# Nanobody mutations at a helix and loop site on a bacterial nucleotidyl transferase domain

A loop proline, contacted by three hydrophobic side chains of the starting nanobody, marked the site on the target, a bacterial polymerase nucleotidyl transferase domain-containing protein. All structures and binding outcomes described here were computed, and none was measured.

Target sequence: MQPLFGLRTEELDIIRGILETAGPELERVAVFGSRAQGNYRPNSDLDLVLYGPLDEKSADRLWTLFQESPLPFSVDVKRYSAIVYLPLRQHIDQVAKPLFVHSAEGWVAEHDPDAAGAYHD

Starting nanobody (VHH) sequence: ELQLVESGGGLVQAGGSLTVSCAASGRLSDLAFMGWSRQAPGKERELVAVIITDVGIYYADTVKGRFTISRDNAKNTLYLQMNSLKPEDTAMYYCAALTSSSGGGLYWGQGTQVTVSG

Computed backbone of the complex, before any changes:
């Protein structure tokens, strides 16, 4: 399997495990920023946008888990519903690429790993 | 509340072997992942090895082929067998685990020092 957004398989699995602690109010997660645009280094930040009715406390808890995790890069999280600055919302709408969706079977990848921003073919 | 206690660290000659252990206060089957990270003085913490429950085992490239992670579910203990040790393996070794339930937490042990001389 080819890496998504320059993420190693173990990094994806750690990220999925952390996201599972948020419960069903987190409905889907997308990547934005440099990793979504293909302009990244292995240690670049991972920028996540969180969709669903989750509250700020839940997003802050996820942020804390990511900062304390064994991942070799920083993870930033933003709740889509909390983004009121229109240029940022428009940017995310244009560049964000799906990572995971929450289903009856748990967290699953939302699309195949051939997205141009995830793999520098 | 999960508690993790590492043990088995010490001084070892280059080329030698050492096993470090991590005793958990809860069942290992209840963890989403568990693994080892290390931190040398003045350096950032790095992932060494991790077991992802129901998925697999991963190693850092710097230790692949030399280190083996394993667990004993009956004893609630995670192990790291370290062979062919090098001075650059000198670090504080930390056990970490994520509980798998909704609202689960990430837990770290206090660490065990491994020092490789020579």
């Amino acid at each position: 399997m080819q890496p998504l957004f320059g993420l190693r398989t173990e990094e994806l699995d750690i990220i999925r495990g952390i996201l599972e602690t948020a419960g069903p109010e987190l409905e889907r997660v997308a990547v934005f920023g440099s990793r979504a645009q293909g302009n990244y280094r292995p240690n670049s930040d991972l920028d996540l946008v969180l969709y669903g009715p989750l509250d700020e406390k839940s997003a802050d808890r996820l942020w804390t888990l990511f900062q304390e995790s064994p991942l070799p890069f920083s993870v930033d999280v933003k709740r889509y519903s909390a983004i009121v600055y229109l240029p940022l919302r428009q940017h995310i709408d244009q560049v964000a690429k799906p990572l995971f969706v929450h289903s009856a079977e748990g967290w699953v990848a939302e699309h195949d790993p051939d997205a141009a921003g995830a793999y520098h073919d | 509340e999960l508690q993790l206690v590492e043990s088995g660290g010490g001084l070892v000659q280059a080329g030698g072997s050492l096993t470090v252990s991590c005793a958990a206060s809860g069942r290992l089957s209840d963890l989403a992942f568990m693994g080892w990270s290390r931190q040398a003085p003045g350096k950032e913490r790095e992932l060494v090895a991790v077991i992802i429950t129901d998925v697999g085992i991963y190693y850092a490239d710097t230790v692949k082929g030399r280190f083996t992670i394993s667990r004993d579910n009956a004893k609630n203990t995670l192990y790291l067998q370290m062979n062919s040790l090098k001075p650059e393996d000198t670090a504080m070794y930390y056990c970490a685990a994520l509980t798998s339930s909704s609202g689960g937490g990430l837990y770290w042990g206090q660490g065990t020092q491994v020092t490789v001389s020579g």

Residues were numbered sequentially along each chain, without an antibody numbering scheme. Binder Phe33, Leu47 and Trp108 lay against that proline, target Pro70. CDR2 met the target helix around Thr9 to Asp13, while CDR3 reached from Gly17 and Thr21 to the helical residues Arg61 and Glu68. Each mutant was compared with the parent sequence, meaning the best design up to that point, and its mutations were kept only if predicted binding was stronger.

## A32Y/Y58F

Predicted binding was weaker for A32Y/Y58F. Binder Ala32 had no consistent target contact, whereas Tyr58 lay against target Thr9 and Glu10 and hydrogen-bonded to Asp13. Phenylalanine lacks the hydroxyl for that bond, a plausible cost, although the mutant could not be placed reliably and the larger residue at 32 may also have mattered.

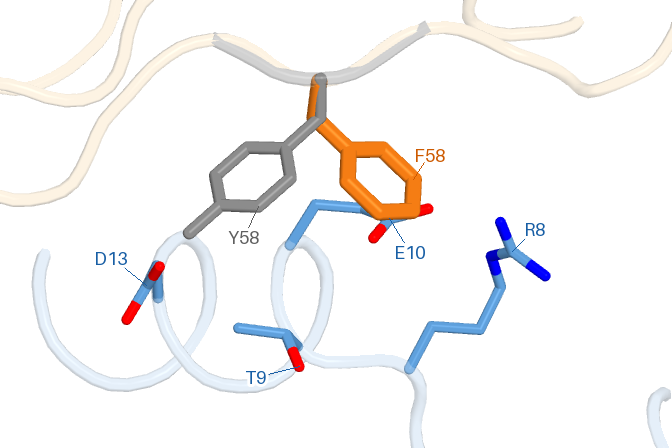
Y58F overlaid on the parent pose near target Arg8, Thr9, Glu10 and Asp13, with the old side chain gray, the new one orange and target residues blue. Throughout, dashed lines are the polar contacts of just the one model drawn; the text counts only contacts that most of the models share.

## F33Y/G105Q

F33Y/G105Q weakened predicted binding and gave no dependable pose. In the parent sequence, Phe33 of CDR1 rested on target Ile14 and Pro70, and Gly105 grazed Arg61 and Leu65. A hydroxyl may have suited that nonpolar patch poorly, or glutamine may have restricted CDR3.

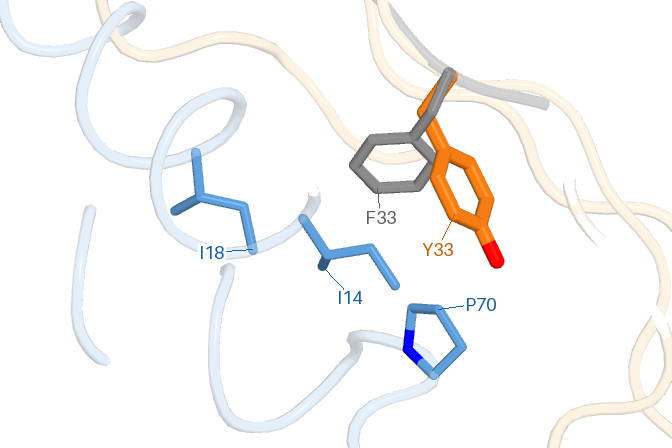
F33Y overlaid on the parent pose beside target Ile14, Ile18 and Pro70.

## Y59Q/L98N

The Y59Q/L98N mutant was predicted to bind more weakly, and its placement was uncertain. Binder Tyr59 had only brushed target Arg8, but Leu98 had covered Gly17, Ile18 and Thr21. Putting a polar amide on this largely nonpolar helix face seemed the likelier cause.

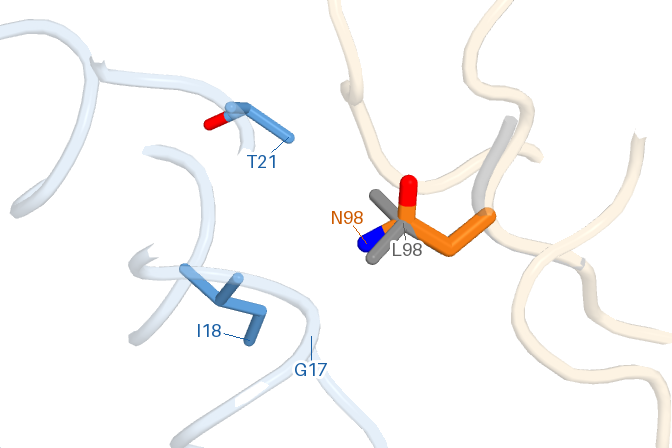
L98N overlaid on the parent pose beside target Gly17, Ile18 and Thr21.

## S102Y/G103I

With S102Y/G103I, predicted binding was weaker. Binder Ser102 had made marginal contact with target Thr21, while the backbone of Gly103 had hydrogen-bonded to the Thr21 backbone and to Arg61. A branched side chain may have disfavored that loop conformation, but no reliable pose was available to check this.

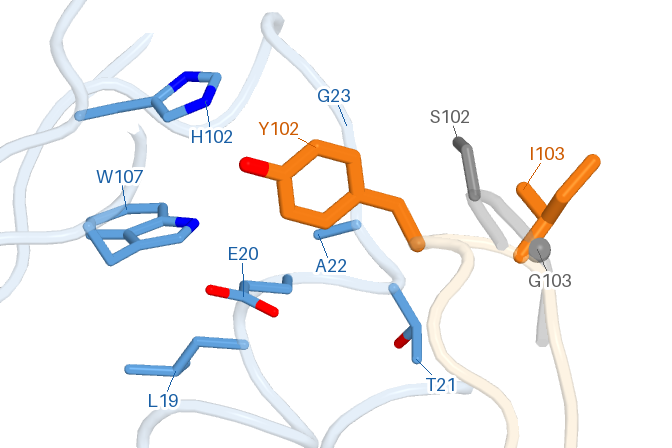
S102Y/G103I overlaid on the parent pose near target Leu19 to Gly23.

## S102I/L106I

S102I/L106I made predicted binding much stronger and became the parent sequence. Binder Ile102 packed against target Gly23, where serine had only skimmed Thr21. Ile106 retained the leucine's contacts with target Glu68 and Ser69 and also reached Ile18 and Leu65. Branching closer to the backbone apparently fitted this hydrophobic surface better, though either mutation could have supplied the gain.

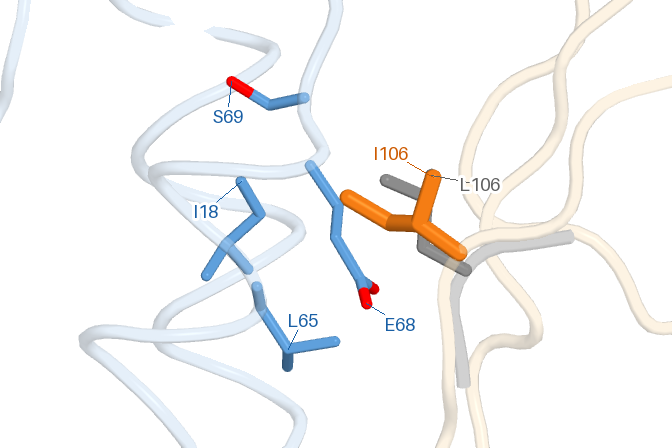
L106I with target Ile18, Leu65, Glu68 and Ser69.

## V50E/Y59W

Predicted binding fell sharply with V50E/Y59W, and no trustworthy pose emerged. Binder Val50 and Tyr59 had lightly touched target Glu10 and Arg8, respectively. Such slight contacts explained little, although a carboxylate at 50 could have repelled Glu10 or disturbed the nanobody's own packing.

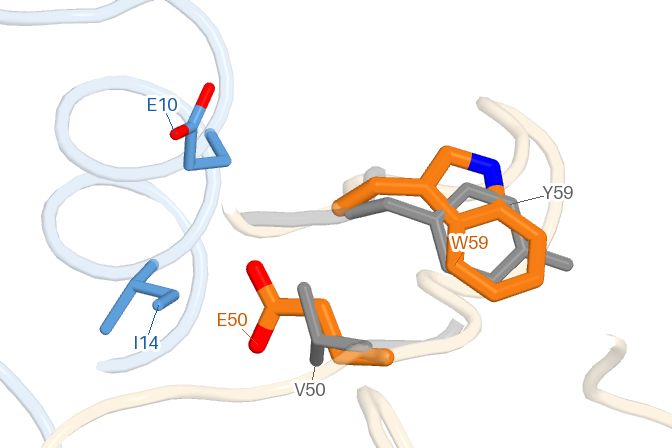
V50E/Y59W overlaid on the parent pose near target Glu10 and Ile14.

## Y58N/I106E

Y58N/I106E gave much weaker predicted binding, with no reliable placement. Asparagine removed the binder ring that had lain along target Thr9, Glu10 and Asp13, together with its hydroxyl. Glutamate brought charge to a position that had faced target Ile18 and Leu65, where shedding water would be costly. Either change could have accounted for the loss.

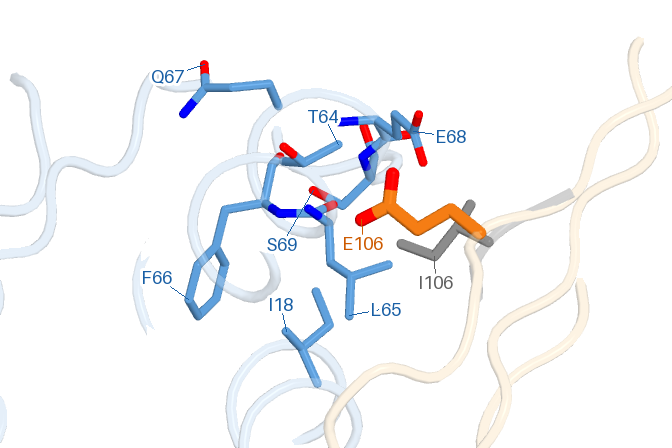
I106E overlaid on the parent pose near target Ile18, Leu65, Glu68 and Ser69.

## Y58F/I102P

For Y58F/I102P, predicted binding was much weaker and the pose uncertain. Binder position 58 again lost the hydroxyl that bonded to target Asp13, while proline replaced the isoleucine resting on Gly23. Both mutants carrying Y58F had now fared poorly, which pointed to the hydroxyl without isolating it.

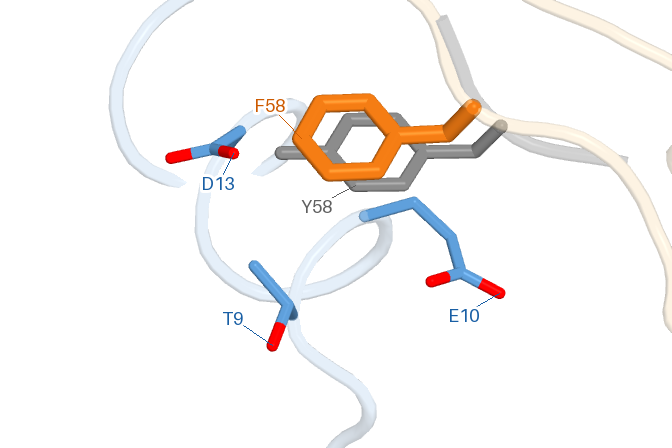
Y58F with target Thr9, Glu10 and Asp13.

## Y58R/S101N

The Y58R/S101N mutant was predicted to bind far more weakly. Binder Arg58 still lay against target Thr9 and Glu10 and formed a salt bridge with Asp13, replacing tyrosine's packing and hydrogen bond there. Asn101, like serine, scarcely met target Thr21. Charge pairing by a flexible side chain seemed a poor substitute for the rigid phenol, though an effect of Asn101 on the loop remained possible.

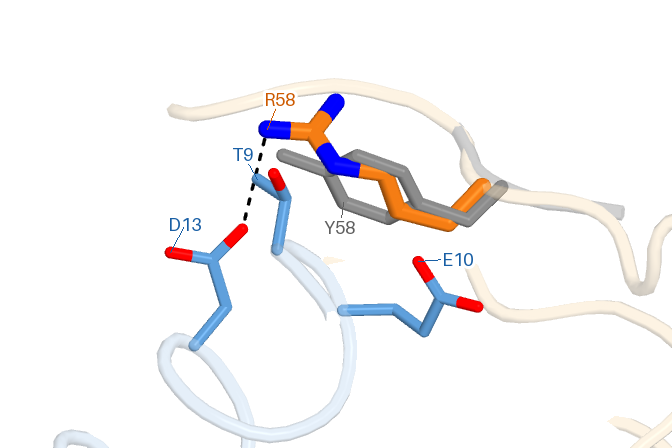
Y58R with target Thr9, Glu10 and Asp13.

## Y59E/G103Q

Y59E/G103Q greatly weakened predicted binding and left the complex poorly defined. Binder Tyr59 had been peripheral, near target Arg8, whereas Gly103 had bonded backbone to backbone with Thr21. Glutamine may have hindered that close approach, and any attraction between Glu59 and Arg8 did not compensate.

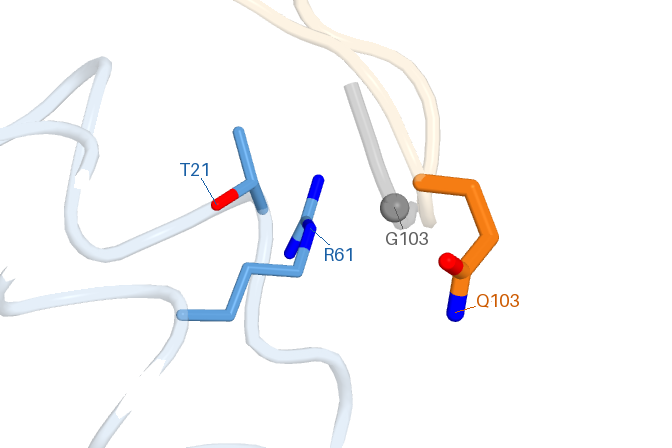
G103Q with target Thr21 and Arg61.

## F33W/I102P

Predicted binding was much stronger with F33W/I102P, which became the parent sequence. Binder Trp33 kept the packing against target Ile14 and Pro70 and added a hydrogen bond to the Ile14 backbone, something an indole NH can offer and phenylalanine cannot. Pro102 gave up target Gly23 and only grazed Thr21. Binder Arg45 also lost its bond to the Ser69 backbone, and Leu98 its packing against Thr21. Since the other contact changes were mostly losses, tryptophan was the probable source of the gain.

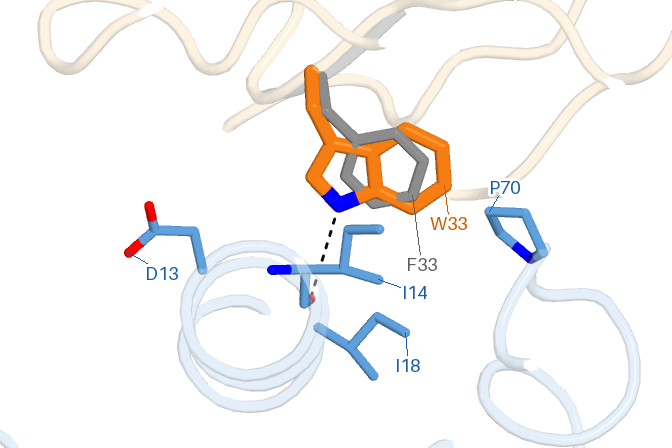
F33W with target Asp13, Ile14, Ile18 and Pro70.

## V50N/G104Q

V50N/G104Q led to far weaker predicted binding and no credible pose. The backbone of binder Gly104 had hydrogen-bonded to target Arg61, and a side chain may have distorted this part of the loop. Asparagine also replaced the nonpolar Val50, which had sat at the edge of contact with target Glu10.

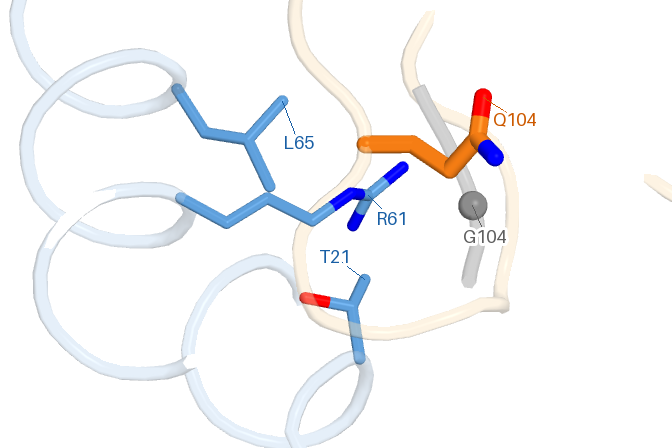
G104Q overlaid on the parent pose near target Thr21, Arg61 and Leu65.

## Y58S/G103Q

Predicted binding dropped steeply for Y58S/G103Q, which could not be positioned with confidence. Serine was probably too short to span target Thr9, Glu10 and Asp13 as binder Tyr58 had. Glutamine replaced the glycine whose backbone had bonded to target Thr21 and Arg61, so separate parts of the interface were altered at once.

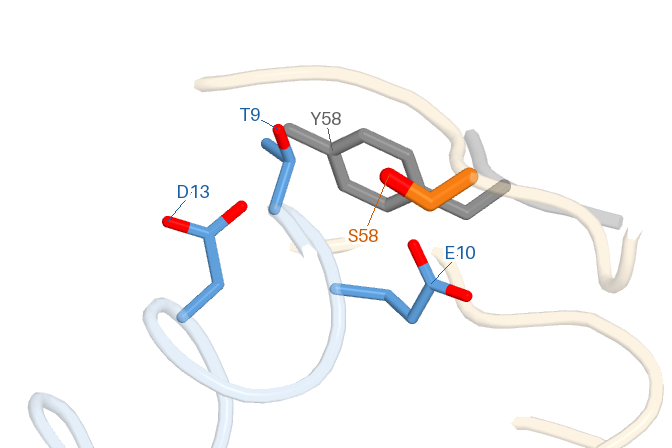
Y58S with target Thr9, Glu10 and Asp13.

## S101G/P102I

S101G/P102I strengthened predicted binding and was carried forward as the parent sequence. Binder Ile102 regained the packing against target Gly23 that proline had lacked. Gly101 lightly touched Glu20 as well as Thr21, which serine had already brushed. The restored contact, a more flexible loop, or both could have explained the improvement.

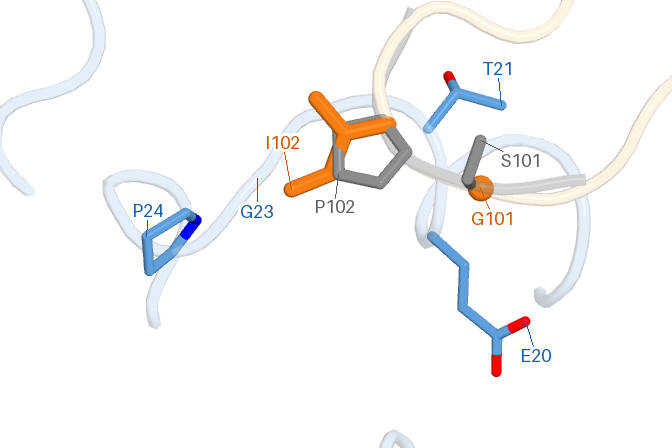
S101G/P102I with target Glu20, Thr21, Gly23 and Pro24.

## L98M/I102V

The L98M/I102V mutant had weaker predicted binding. Binder Met98 covered target Gly17 and Ile18 as leucine had, but the shorter Val102 made only glancing contact with Glu20, Thr21 and Gly23. Binder Trp33 also lost its hydrogen bond to the Ile14 backbone, suggesting that conservative CDR3 mutations could shift the fit of CDR1.

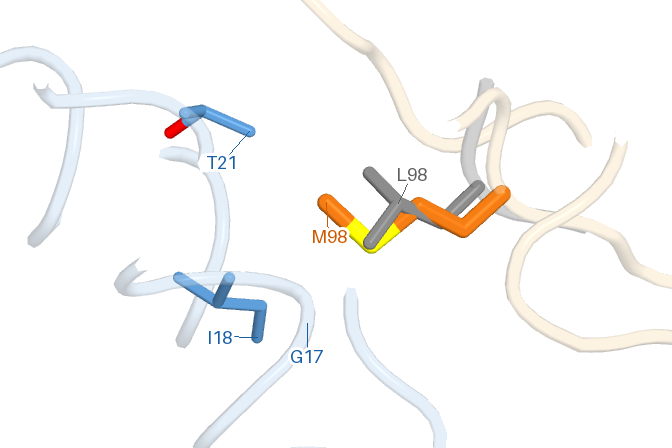
L98M with target Gly17, Ile18 and Thr21.

## L98I/I106L

With L98I/I106L, predicted binding became much weaker. Binder Ile98 kept target Ile18 but exchanged Gly17 for Thr21. Leu106 held Glu68 and Ser69 while losing Ile18 and Leu65, reversing the earlier contact gain. Because the mutations only swapped isomers, side-chain shape appeared to matter beyond hydrophobicity alone.

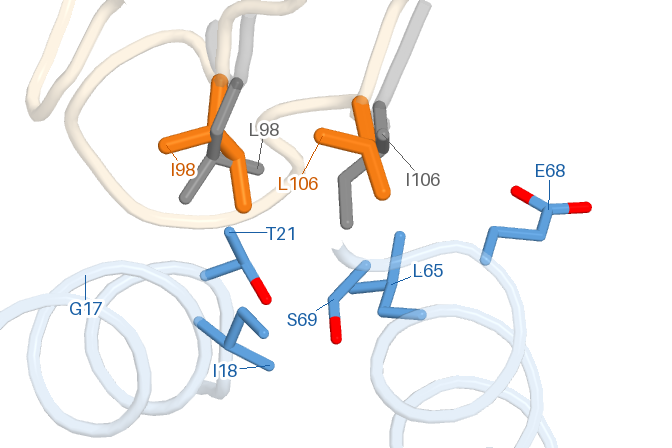
L98I/I106L with target Gly17, Ile18, Thr21, Leu65, Glu68 and Ser69.

## V50Y/G104Y

V50Y/G104Y was predicted to bind much more weakly and yielded no settled pose. Large rings replaced binder Val50, near target Glu10, and Gly104, whose backbone had bonded to Arg61. Crowding or loop strain was plausible, but the two positions could not be judged separately.

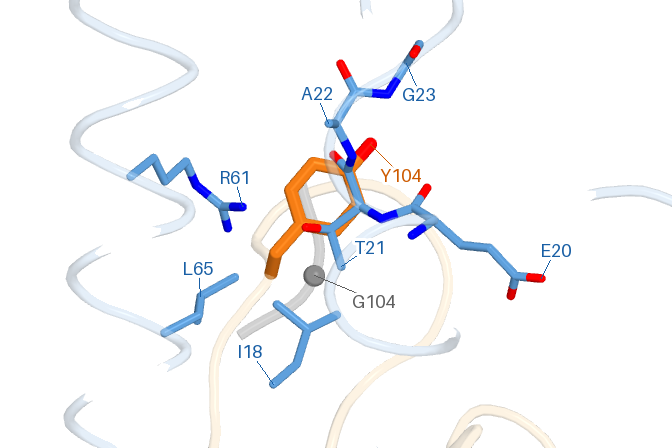
G104Y overlaid on the parent pose near target Ile18, Thr21, Arg61 and Leu65.

## T99L/G103E

Predicted binding weakened with T99L/G103E. Binder Leu99 lost threonine's faint contact with target Thr21. Glu103 preserved the backbone hydrogen bond to Arg61 but not the one to Thr21. The loop could therefore accommodate a side chain at 103, apparently at the cost of its backbone pairing with the helix.

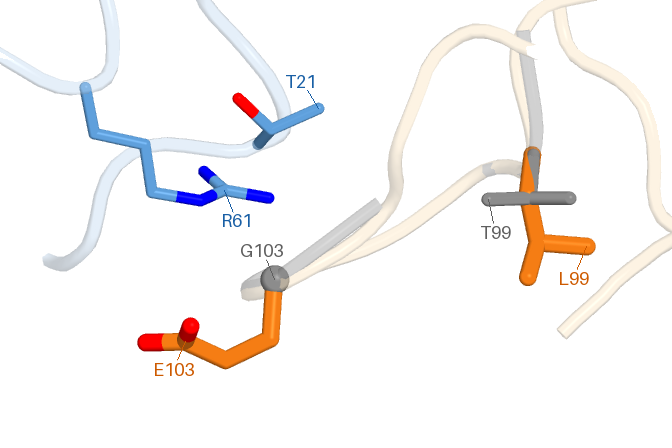
T99L/G103E with target Thr21 and Arg61.

## W33F/G101Y

W33F/G101Y produced much weaker predicted binding. Binder Phe33 still rested on target Ile14 and Pro70 but could not bond to the Ile14 backbone, and Tyr101 merely skimmed Thr21, losing glycine's light touch on Glu20. This supported a role for the indole, although replacing Gly101 may also have contributed.

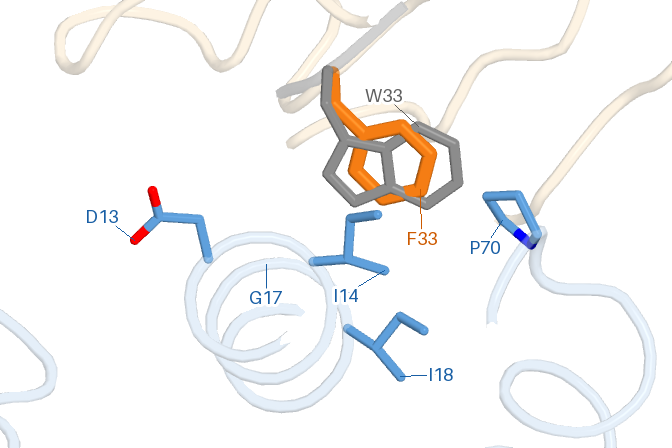
W33F with target Asp13, Ile14, Gly17, Ile18 and Pro70.

## F33W/S101G/S102I/L106I

The best design overall was the S101G/P102I mutant, which differed from the starting nanobody by F33W/S101G/S102I/L106I. Its predicted binding was much stronger than that of the start, and its interface was modelled with confidence.

Final sequence: ELQLVESGGGLVQAGGSLTVSCAASGRLSDLAWMGWSRQAPGKERELVAVIITDVGIYYADTVKGRFTISRDNAKNTLYLQMNSLKPEDTAMYYCAALTSGIGGGIYWGQGTQVTVSG

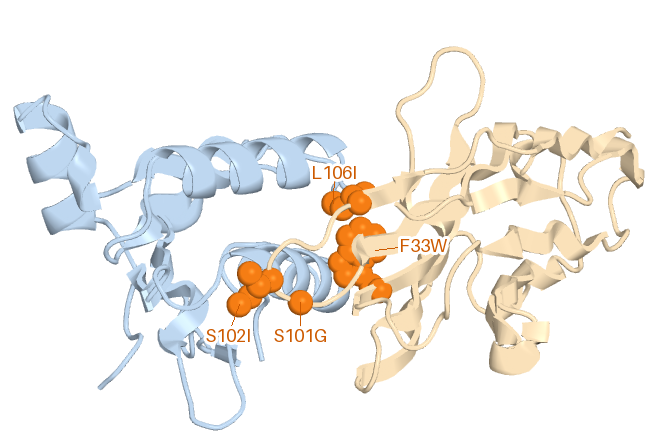
The final complex, with the target pale blue, the binder pale orange and side chains that differ from the start as orange spheres.

## What the predictions favored

The predictions favored closely fitted hydrophobic side chains supported by hydrogen bonds. Tryptophan was preferred at binder position 33, covering target Ile14 and Pro70 while bonding to the Ile14 backbone, and tyrosine at 58, pairing a ring against Thr9 and Glu10 with a hydroxyl for Asp13. In CDR3, the preferred residues were Leu98 on target Gly17 and Ile18, Ile102 on Gly23, and Ile106 reaching Ile18 and Leu65. Glycines at 103 and 104 let the binder backbone engage target Thr21 and Arg61. Framework Leu47 and Trp108 against target Pro70, and the salt bridge from binder Asp61 to Arg8, completed the interface but were never varied.

The predictions disfavored mutants with polar or charged residues at 98 or 106, side chains at 103 or 104, or any tested replacement of Tyr58 or Val50. Even exchanges among similar aliphatic residues accompanied losses. Because every mutant carried two mutations, these preferences remained inferences, best supported at 33 and 106, where predicted binding rose with the mutation and fell with its reversal.